# Side-chain edits in a minibinder against an AIG2-like protein

The target is a gamma-glutamylcyclotransferase AIG2-like domain-containing protein from Micromonosporaceae.

Target sequence: MRYLTRSFVLGALGRRKEVEQFVGPITLAGVRGIRWVSVWPWQDGYNVSVHDVQDLNDEHYRDLSVFPPLDPEDEDDTGYGRVIGHVHDPAEALELAERDTGASPDRWVNHGVAGEDYADFVLARRAQHQP

Starting binder sequence: HNYLLEFFEAVKEIEKKLASGAYGEKAEKIRPLLEKALAKFKEVAGVEFKEVKNVEEFKELLKKLSSVQKKRIKRIFRDLLADVYRVENQ

Co-folded model of the target and the binder:
């Protein structure tokens, strides 16, 4: 099963593991891209990162973390996206992400798995445009 | 805000704490975590972590690395820091 239950998401964060999700297409300043979101442990809490990146439009690219940023001024040097908050409580970190980024409560996956949803998205989009 | 530089400094602090005995009994759990992470760092970066003495030298190293290498290094450091945090708070 790709998607984690809420209990498993909280468990992963409690074990200091990252969770992530592919959110979908976005447009920034008239430029189209894709968004994925991560919640990752840092110091005594968790960061929420938003990754607005170029849409490489290739279902074989499964590692979203190597996608170039849509606006490089929105990212730090390490490609950890735009950090929108740091909170102590993992449930509050998930709520921040779900409230402010477009992340869905039922689409969190383990670190490294969000590219599978991106691949599905690319394939679905192509099927829609090839009668 | 540059998290990879902060990660580097935090890993150097772990080295310093192990050398000074600051972890006490927890050193038995932390030392192998550090050793494993630093072996992975050498594999990715092509240099021993101990030979990178400070943030300025680390910045110069990063200029020579590909995006994939930098991604792998930040994952190595992040995973180490998460594991050490867990041990420190047992």
């Amino acid at each position: 099963m790709r998607y984690l239950t809420r209990s498993f998401v909280l468990g992963a964060l409690g074990r200091r593991k990252e969770v992530e999700q592919f959110v979908g297409p976005i447009t920034l300043a008239g430029v189209r891209g894709i968004r994925w979101v991560s919640v990752w442990p840092w110091q005594d809490g968790y960061n929420v990162s938003v990754h607005d990146v170029q849409d490489l439009n290739d279902e074989h690219y499964r590692d979203l973390s190597v996608f170039p940023p849509l606006d490089p001024e929105d990212e730090d040097d390490t490609g950890y996206g735009r950090v929108i908050g740091h909170v102590h409580d993992p449930a509050e970190a998930l709520e921040l992400a779900e409230r402010d980024t477009g992340a869905s409560p039922d689409r969190w996956v383990n670190h490294g798995v969000a590219g599978e949803d991106y691949a599905d998205f690319v394939l679905a989009r192509r099927a829609q445009h090839q009668p | 805000h540059n998290y990879l530089l902060e990660f580097f400094e935090a890993v150097k602090e772990i080295e310093k704490k192990l050398a000074s005995g600051a972890y006490g009994e927890k050193a038995e759990k932390i030392r192998p975590l550090l050793e494993k992470a630093l072996a992975k760092f050498k594999e990715v970066a092509g240099v021993e972590f101990k030979e990178v003495k400070n943030v300025e030298e680390f910045k110069e190293l990063l200029k020579k690395l590909s995006s994939v290498q930098k991604k792998r290094i930040k994952r190595i450091f992040r995973d180490l820091l998460a594991d050490v945090y867990r041990v420190e708070n047992q």

All structures and binding changes described here are computed predictions, not laboratory observations.

## 1. Y85Q

Per the model, Y85Q appears to compromise binding relative to the starting design. In helix 4 of the binder, Y85 rests against the target's R16, Q43 and D44. With glutamine, the binder cannot be placed reliably on the target, which suggests that this patch needs the broad surface of a ring. The starting design remains the template, the best design so far, from which each mutant is made and against which it is judged.

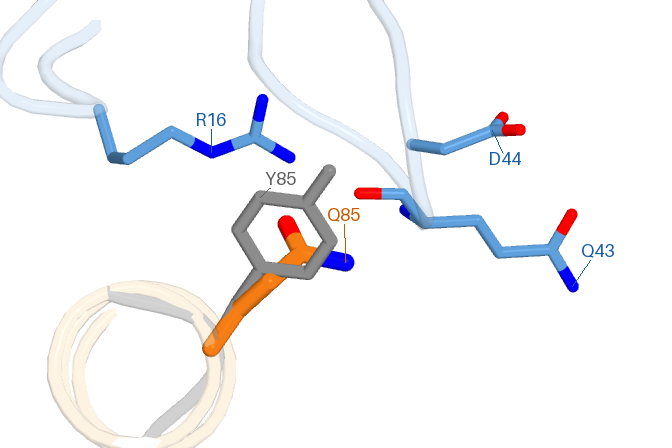
Y85Q, laid onto the template's pose near R16, Q43 and D44, with the old side chain gray, the new one orange and these target residues blue. Each close-up shows one of several predicted models, with close polar atoms joined by dashes; the text follows the consensus of the predictions, so the two can differ.

## 2. R75Q

Basically, R75Q is predicted to push binding downward. The binder's R75, also in helix 4, forms a hydrogen bond with the target's H111, whereas the mutant has no dependable binding arrangement. Glutamine can form hydrogen bonds too, but it may lack the necessary reach or charge. The template keeps R75.

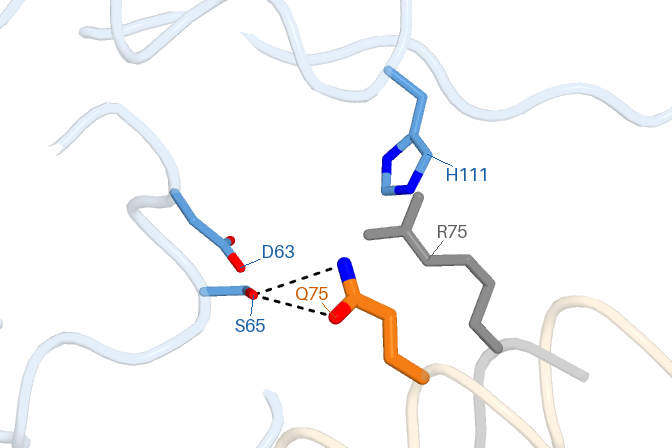
R75Q beside the target's D63, S65 and H111.

## 3. E6L

For E6L, the computed effect on binding is unfavorable. E6, in binder helix 1, lies against the target's W42. Leucine might seem a natural partner for tryptophan, yet the mutant's placement becomes uncertain. That contact alone does not explain the loss, and E6 stays.

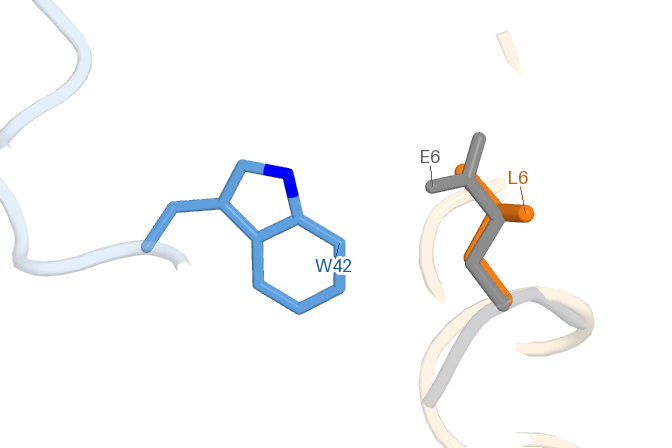
E6L, laid onto the template's pose, with the target's W42.

## 4. R75K

According to the prediction, R75K weakens binding. Lysine preserves the positive charge in helix 4, but the model gives no trustworthy complex in which to look for the bond to the target's H111. Since glutamine and lysine both fall short, arginine's flat, hydrogen-bonding guanidinium group probably matters beyond its charge. The template is unchanged.

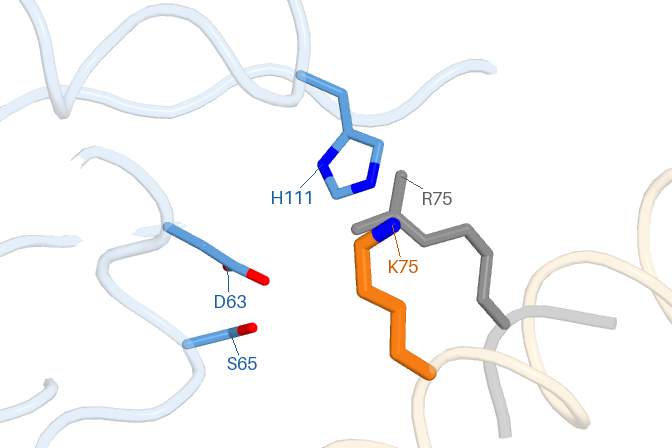
R75K with target residues D63, S65 and H111.

## 5. K74F

K74F pushes predicted binding sharply upward. In helix 4, K74 touches the target's T78 and Y80 and donates a hydrogen bond to the T78 backbone. Phenylalanine gives up that bond, keeps both neighbors and also reaches the target's W40. A nonpolar ring plausibly suits this aromatic patch better than a charged group, which is costly to remove from water.

Elsewhere, the binder's V68 gains contact with target V66, its K71 forms a salt bridge with target E75, and its R78 settles against target E18. These adjustments may contribute as well. This mutant becomes the template.

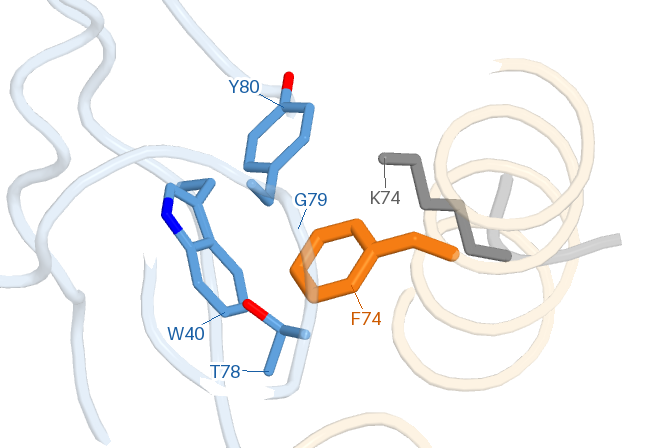
K74F among the target's W40, T78, G79 and Y80.

## 6. L81I

The predicted effect of L81I is unfavorable for binding. L81, in helix 4, only grazes the target's W42, and isoleucine makes no consistent target contact. The binder also loses the hydrogen bond from R78 to target Y80 and the contact from R86 to target R16. Isoleucine branches closer to the backbone, which may disturb how its neighbors sit. The template retains L81.

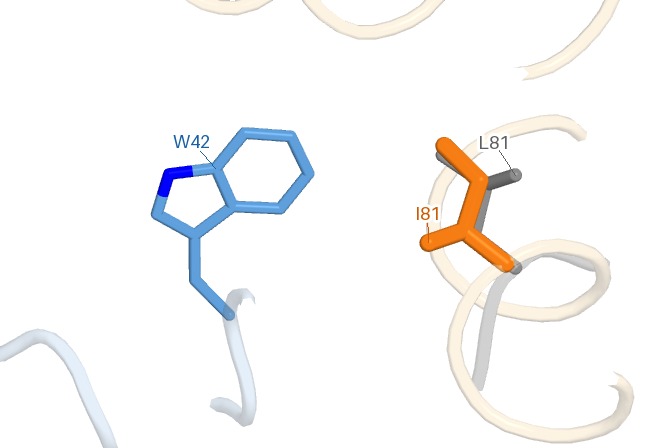
L81I near the target's W42.

## 7. R86L

Per the model, R86L appears to boost binding. Near the end of helix 4, R86 lies against the target's R15 and R16 and hydrogen-bonds to the R15 backbone, but it also brings a positive charge close to target K17. Leucine loses the bond while still touching both arginines, and binder K71 gains a hydrogen bond to the backbone of target S65. Relief of charge repulsion likely outweighs the lost bond. R86L joins K74F in the template.

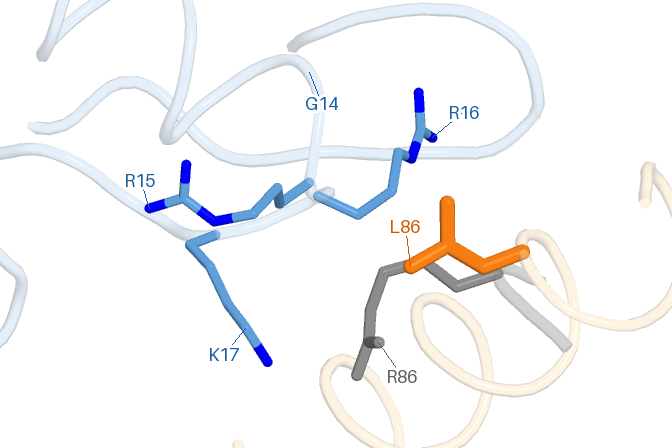
R86L alongside the target's G14, R15, R16 and K17.

## 8. N2K

Basically, N2K is expected to push binding downward. N2, in the loop before binder helix 1, touches and hydrogen-bonds to the target's D77. Lysine offers a complementary charge, yet it settles on no target residue. A long, flexible side chain may be a poor substitute for a short one already in position. The edit is not kept.

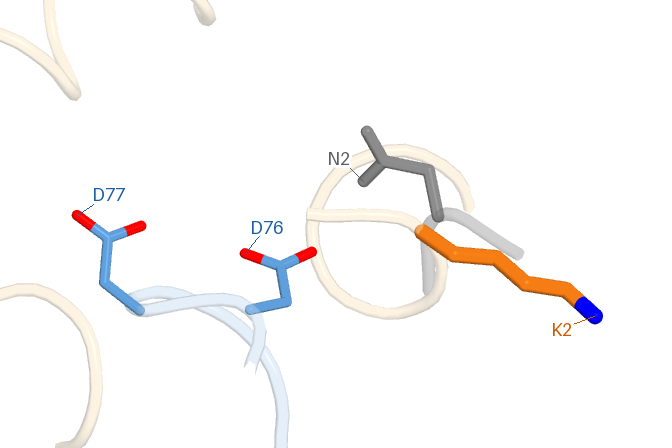
N2K near the target's D76 and D77.

## 9. Y3V

For Y3V, the modelled effect on binding is strongly unfavorable. Y3, in helix 1, fits against the target's W40, W42 and V83 and hydrogen-bonds to its N47. Valine retains only the tryptophans, presumably because it is short and has no hydroxyl. The binder's K71 and Y85 also lose touch with target G79 and D44, respectively. A hydrogen bond gained between binder R75 and target H111 does not compensate, so Y3 stays.

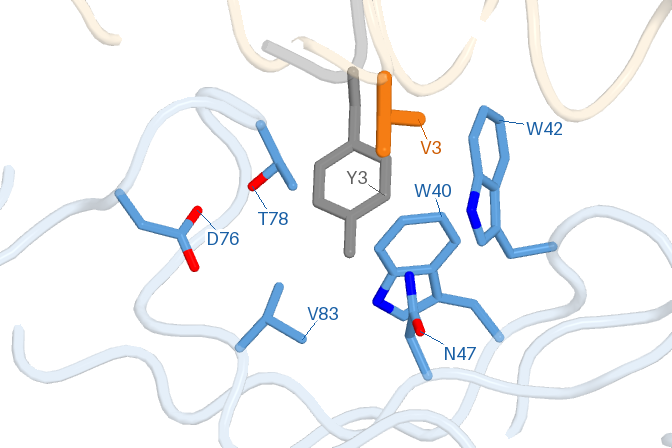
Y3V with the target's W40, W42, N47 and V83.

## 10. F7W

In the prediction, F7W appears to compromise binding severely. Either ring at this helix 1 position meets the target's W40 and W42, so the differences lie elsewhere. Binder E6 loses target W42, binder K71 loses its bond to the target's S65 backbone, and binder R78 trades close packing with target E18 for Y80. The larger ring may nudge the binder out of its preferred fit. The template keeps F7.

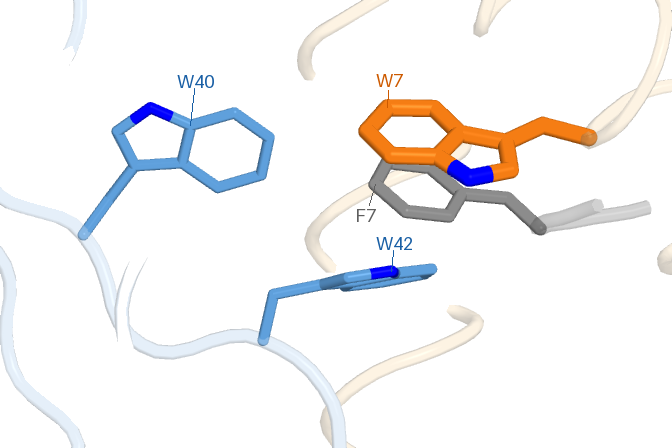
F7W beside the target's W40 and W42.

## 11. Y3L

Y3L drives computed binding steeply downward. Like valine, leucine at this helix 1 site touches the target's W40 and W42 but misses V83 and cannot hydrogen-bond to N47. Binder E6 also parts from target W42, and binder K71 from target S65 and G79. Hydrophobicity alone seems unable to replace tyrosine's reach and polar tip, and the template stands.

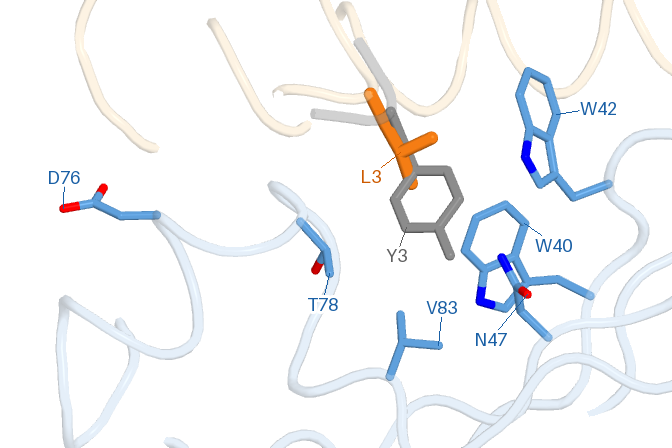
Y3L among target residues W40, W42, N47 and V83.

## 12. N2S

The predicted effect of N2S is roughly neutral for binding. Serine in this binder loop preserves the hydrogen bond to the target's D77, though it loses asparagine's additional packing there. A short polar side chain may be all that this position requires. With no clear gain, the template keeps N2.

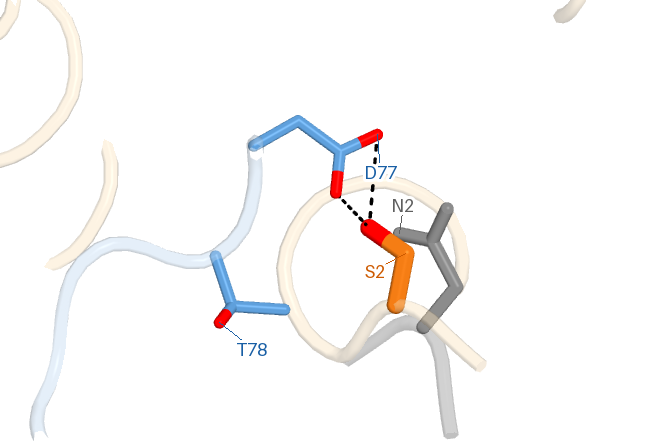
N2S with the target's D77 and T78.

## 13. R78V

Per the model, R78V appears to strengthen binding. In helix 4, R78 touches the target's W40 and E18, forms a salt bridge with E18 and hydrogen-bonds to Y80. Valine keeps only W40, but the binder's R75 now pairs with target E18 in place of target D63. The binder's V68 and K71 lose contact with target V66 and G79, respectively.

One reading is that E18 still gets a positive partner while W40 gets a compact nonpolar neighbor, so even a well-connected residue can be replaceable. R78V is carried into the template.

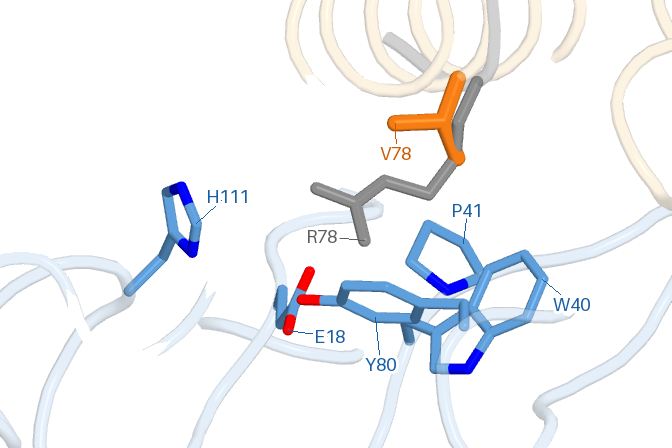
R78V with the target's E18, W40, P41, Y80 and H111.

## 14. N2H

Basically, N2H pushes modelled binding downward. In the current template, the binder's loop residue N2 hydrogen-bonds to target T78 rather than D77. Histidine leans against D77 and lacks the T78 bond, perhaps because its bulkier ring cannot adopt the same geometry. The edit is set aside.

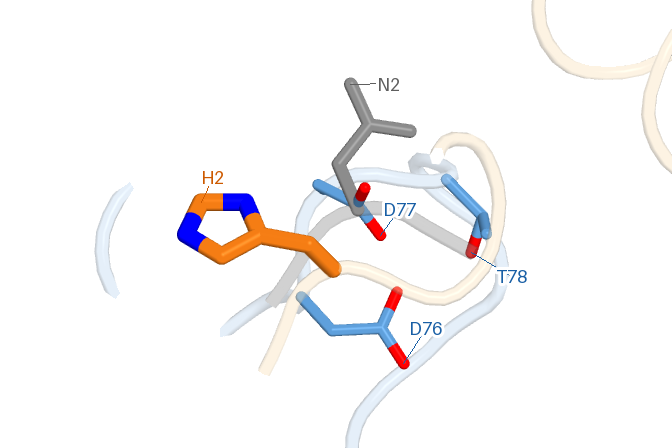
N2H near the target's D76, D77 and T78.

## 15. Y3K

For Y3K, the expected effect on binding is strongly unfavorable. Y3 in helix 1 now contacts the target's W40, W42, G79 and V83, hydrogen-bonds to N47, and shares a backbone-to-backbone hydrogen bond with T78. With lysine, no reliable complex emerges. As with valine and leucine, losing the ring and hydroxyl is the likely cause, and a charge in these largely nonpolar surroundings may add to the cost. Y3 is retained.

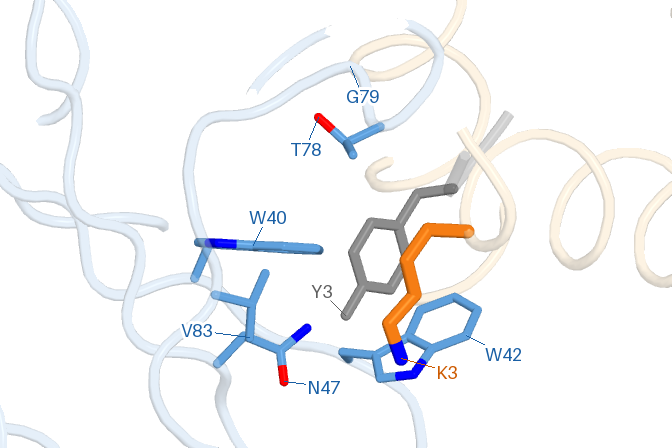
Y3K among the target's W40, W42, N47, T78, G79 and V83.

## 16. N2Q

According to the model, N2Q greatly weakens binding. Glutamine carries the same amide as asparagine on a side chain one carbon longer, yet in this binder loop it loses the hydrogen bond to target T78 and only brushes D77. The backbone of binder Y3 gains a hydrogen bond to target D77, hinting at a local shift. A preference for short polar residues fits every edit at position 2, although the contacts do not explain why this loss is so large. The template is unchanged.

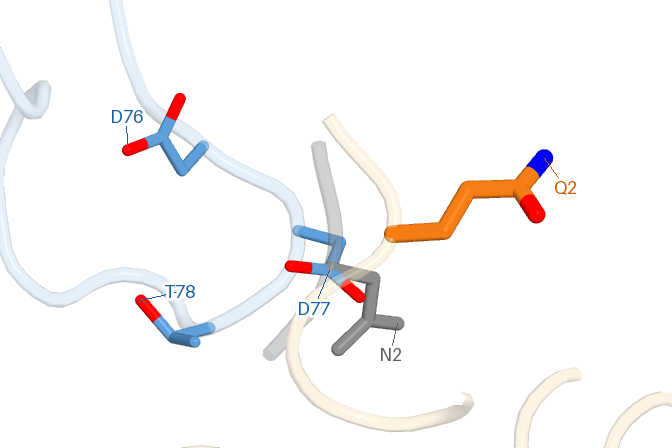
N2Q beside target residues D76, D77 and T78.

## The best design

The highest-ranked design carries K74F, R78V and R86L. It is predicted to bind far better than the start, and its interface is modelled with confidence.

Final sequence: HNYLLEFFEAVKEIEKKLASGAYGEKAEKIRPLLEKALAKFKEVAGVEFKEVKNVEEFKELLKKLSSVQKKRIFRIFVDLLADVYLVENQ

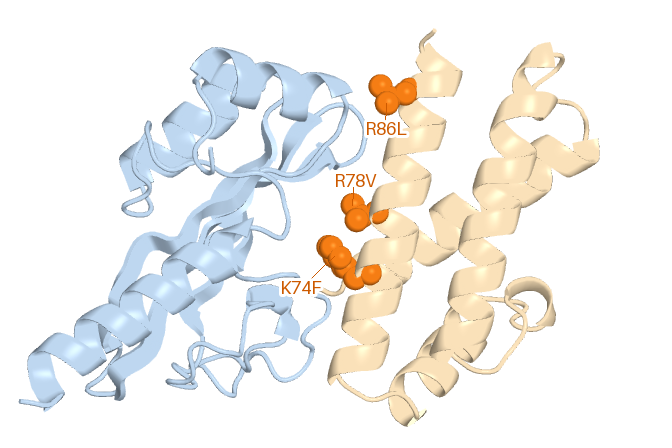
The whole final complex, with the target pale blue, the binder pale orange and the side chains changed by K74F, R78V and R86L as orange spheres.

## What this target wants from a binder

The predictions favor a binder that covers the target's W40, W42 and Y80 with well-fitted, mostly nonpolar side chains. On binder helix 1, that means tyrosine at position 3, reaching target V83 and N47, and phenylalanine at 7, with glutamate retained at 6. On helix 4, it means phenylalanine at 74 and a compact valine at 78.

Around this core, the predictions favor arginine at binder position 75, which in the final design pairs with target E18 and hydrogen-bonds to Y80 and H111. The binder's Y85 and L86 suit the region around target R16, while position 2 does best with a short hydrogen-bonding residue, asparagine or serine.

They disfavor aliphatic residues or lysine at binder position 3, a larger ring at 7, longer side chains at 2, leucine at 6, glutamine at 85, and arginine at 86 beside the target's positively charged R15 to K17 stretch. Even conservative edits such as R75K, L81I and N2Q lower predicted binding, so chemical resemblance is a poor guide unless the shape and reach also fit.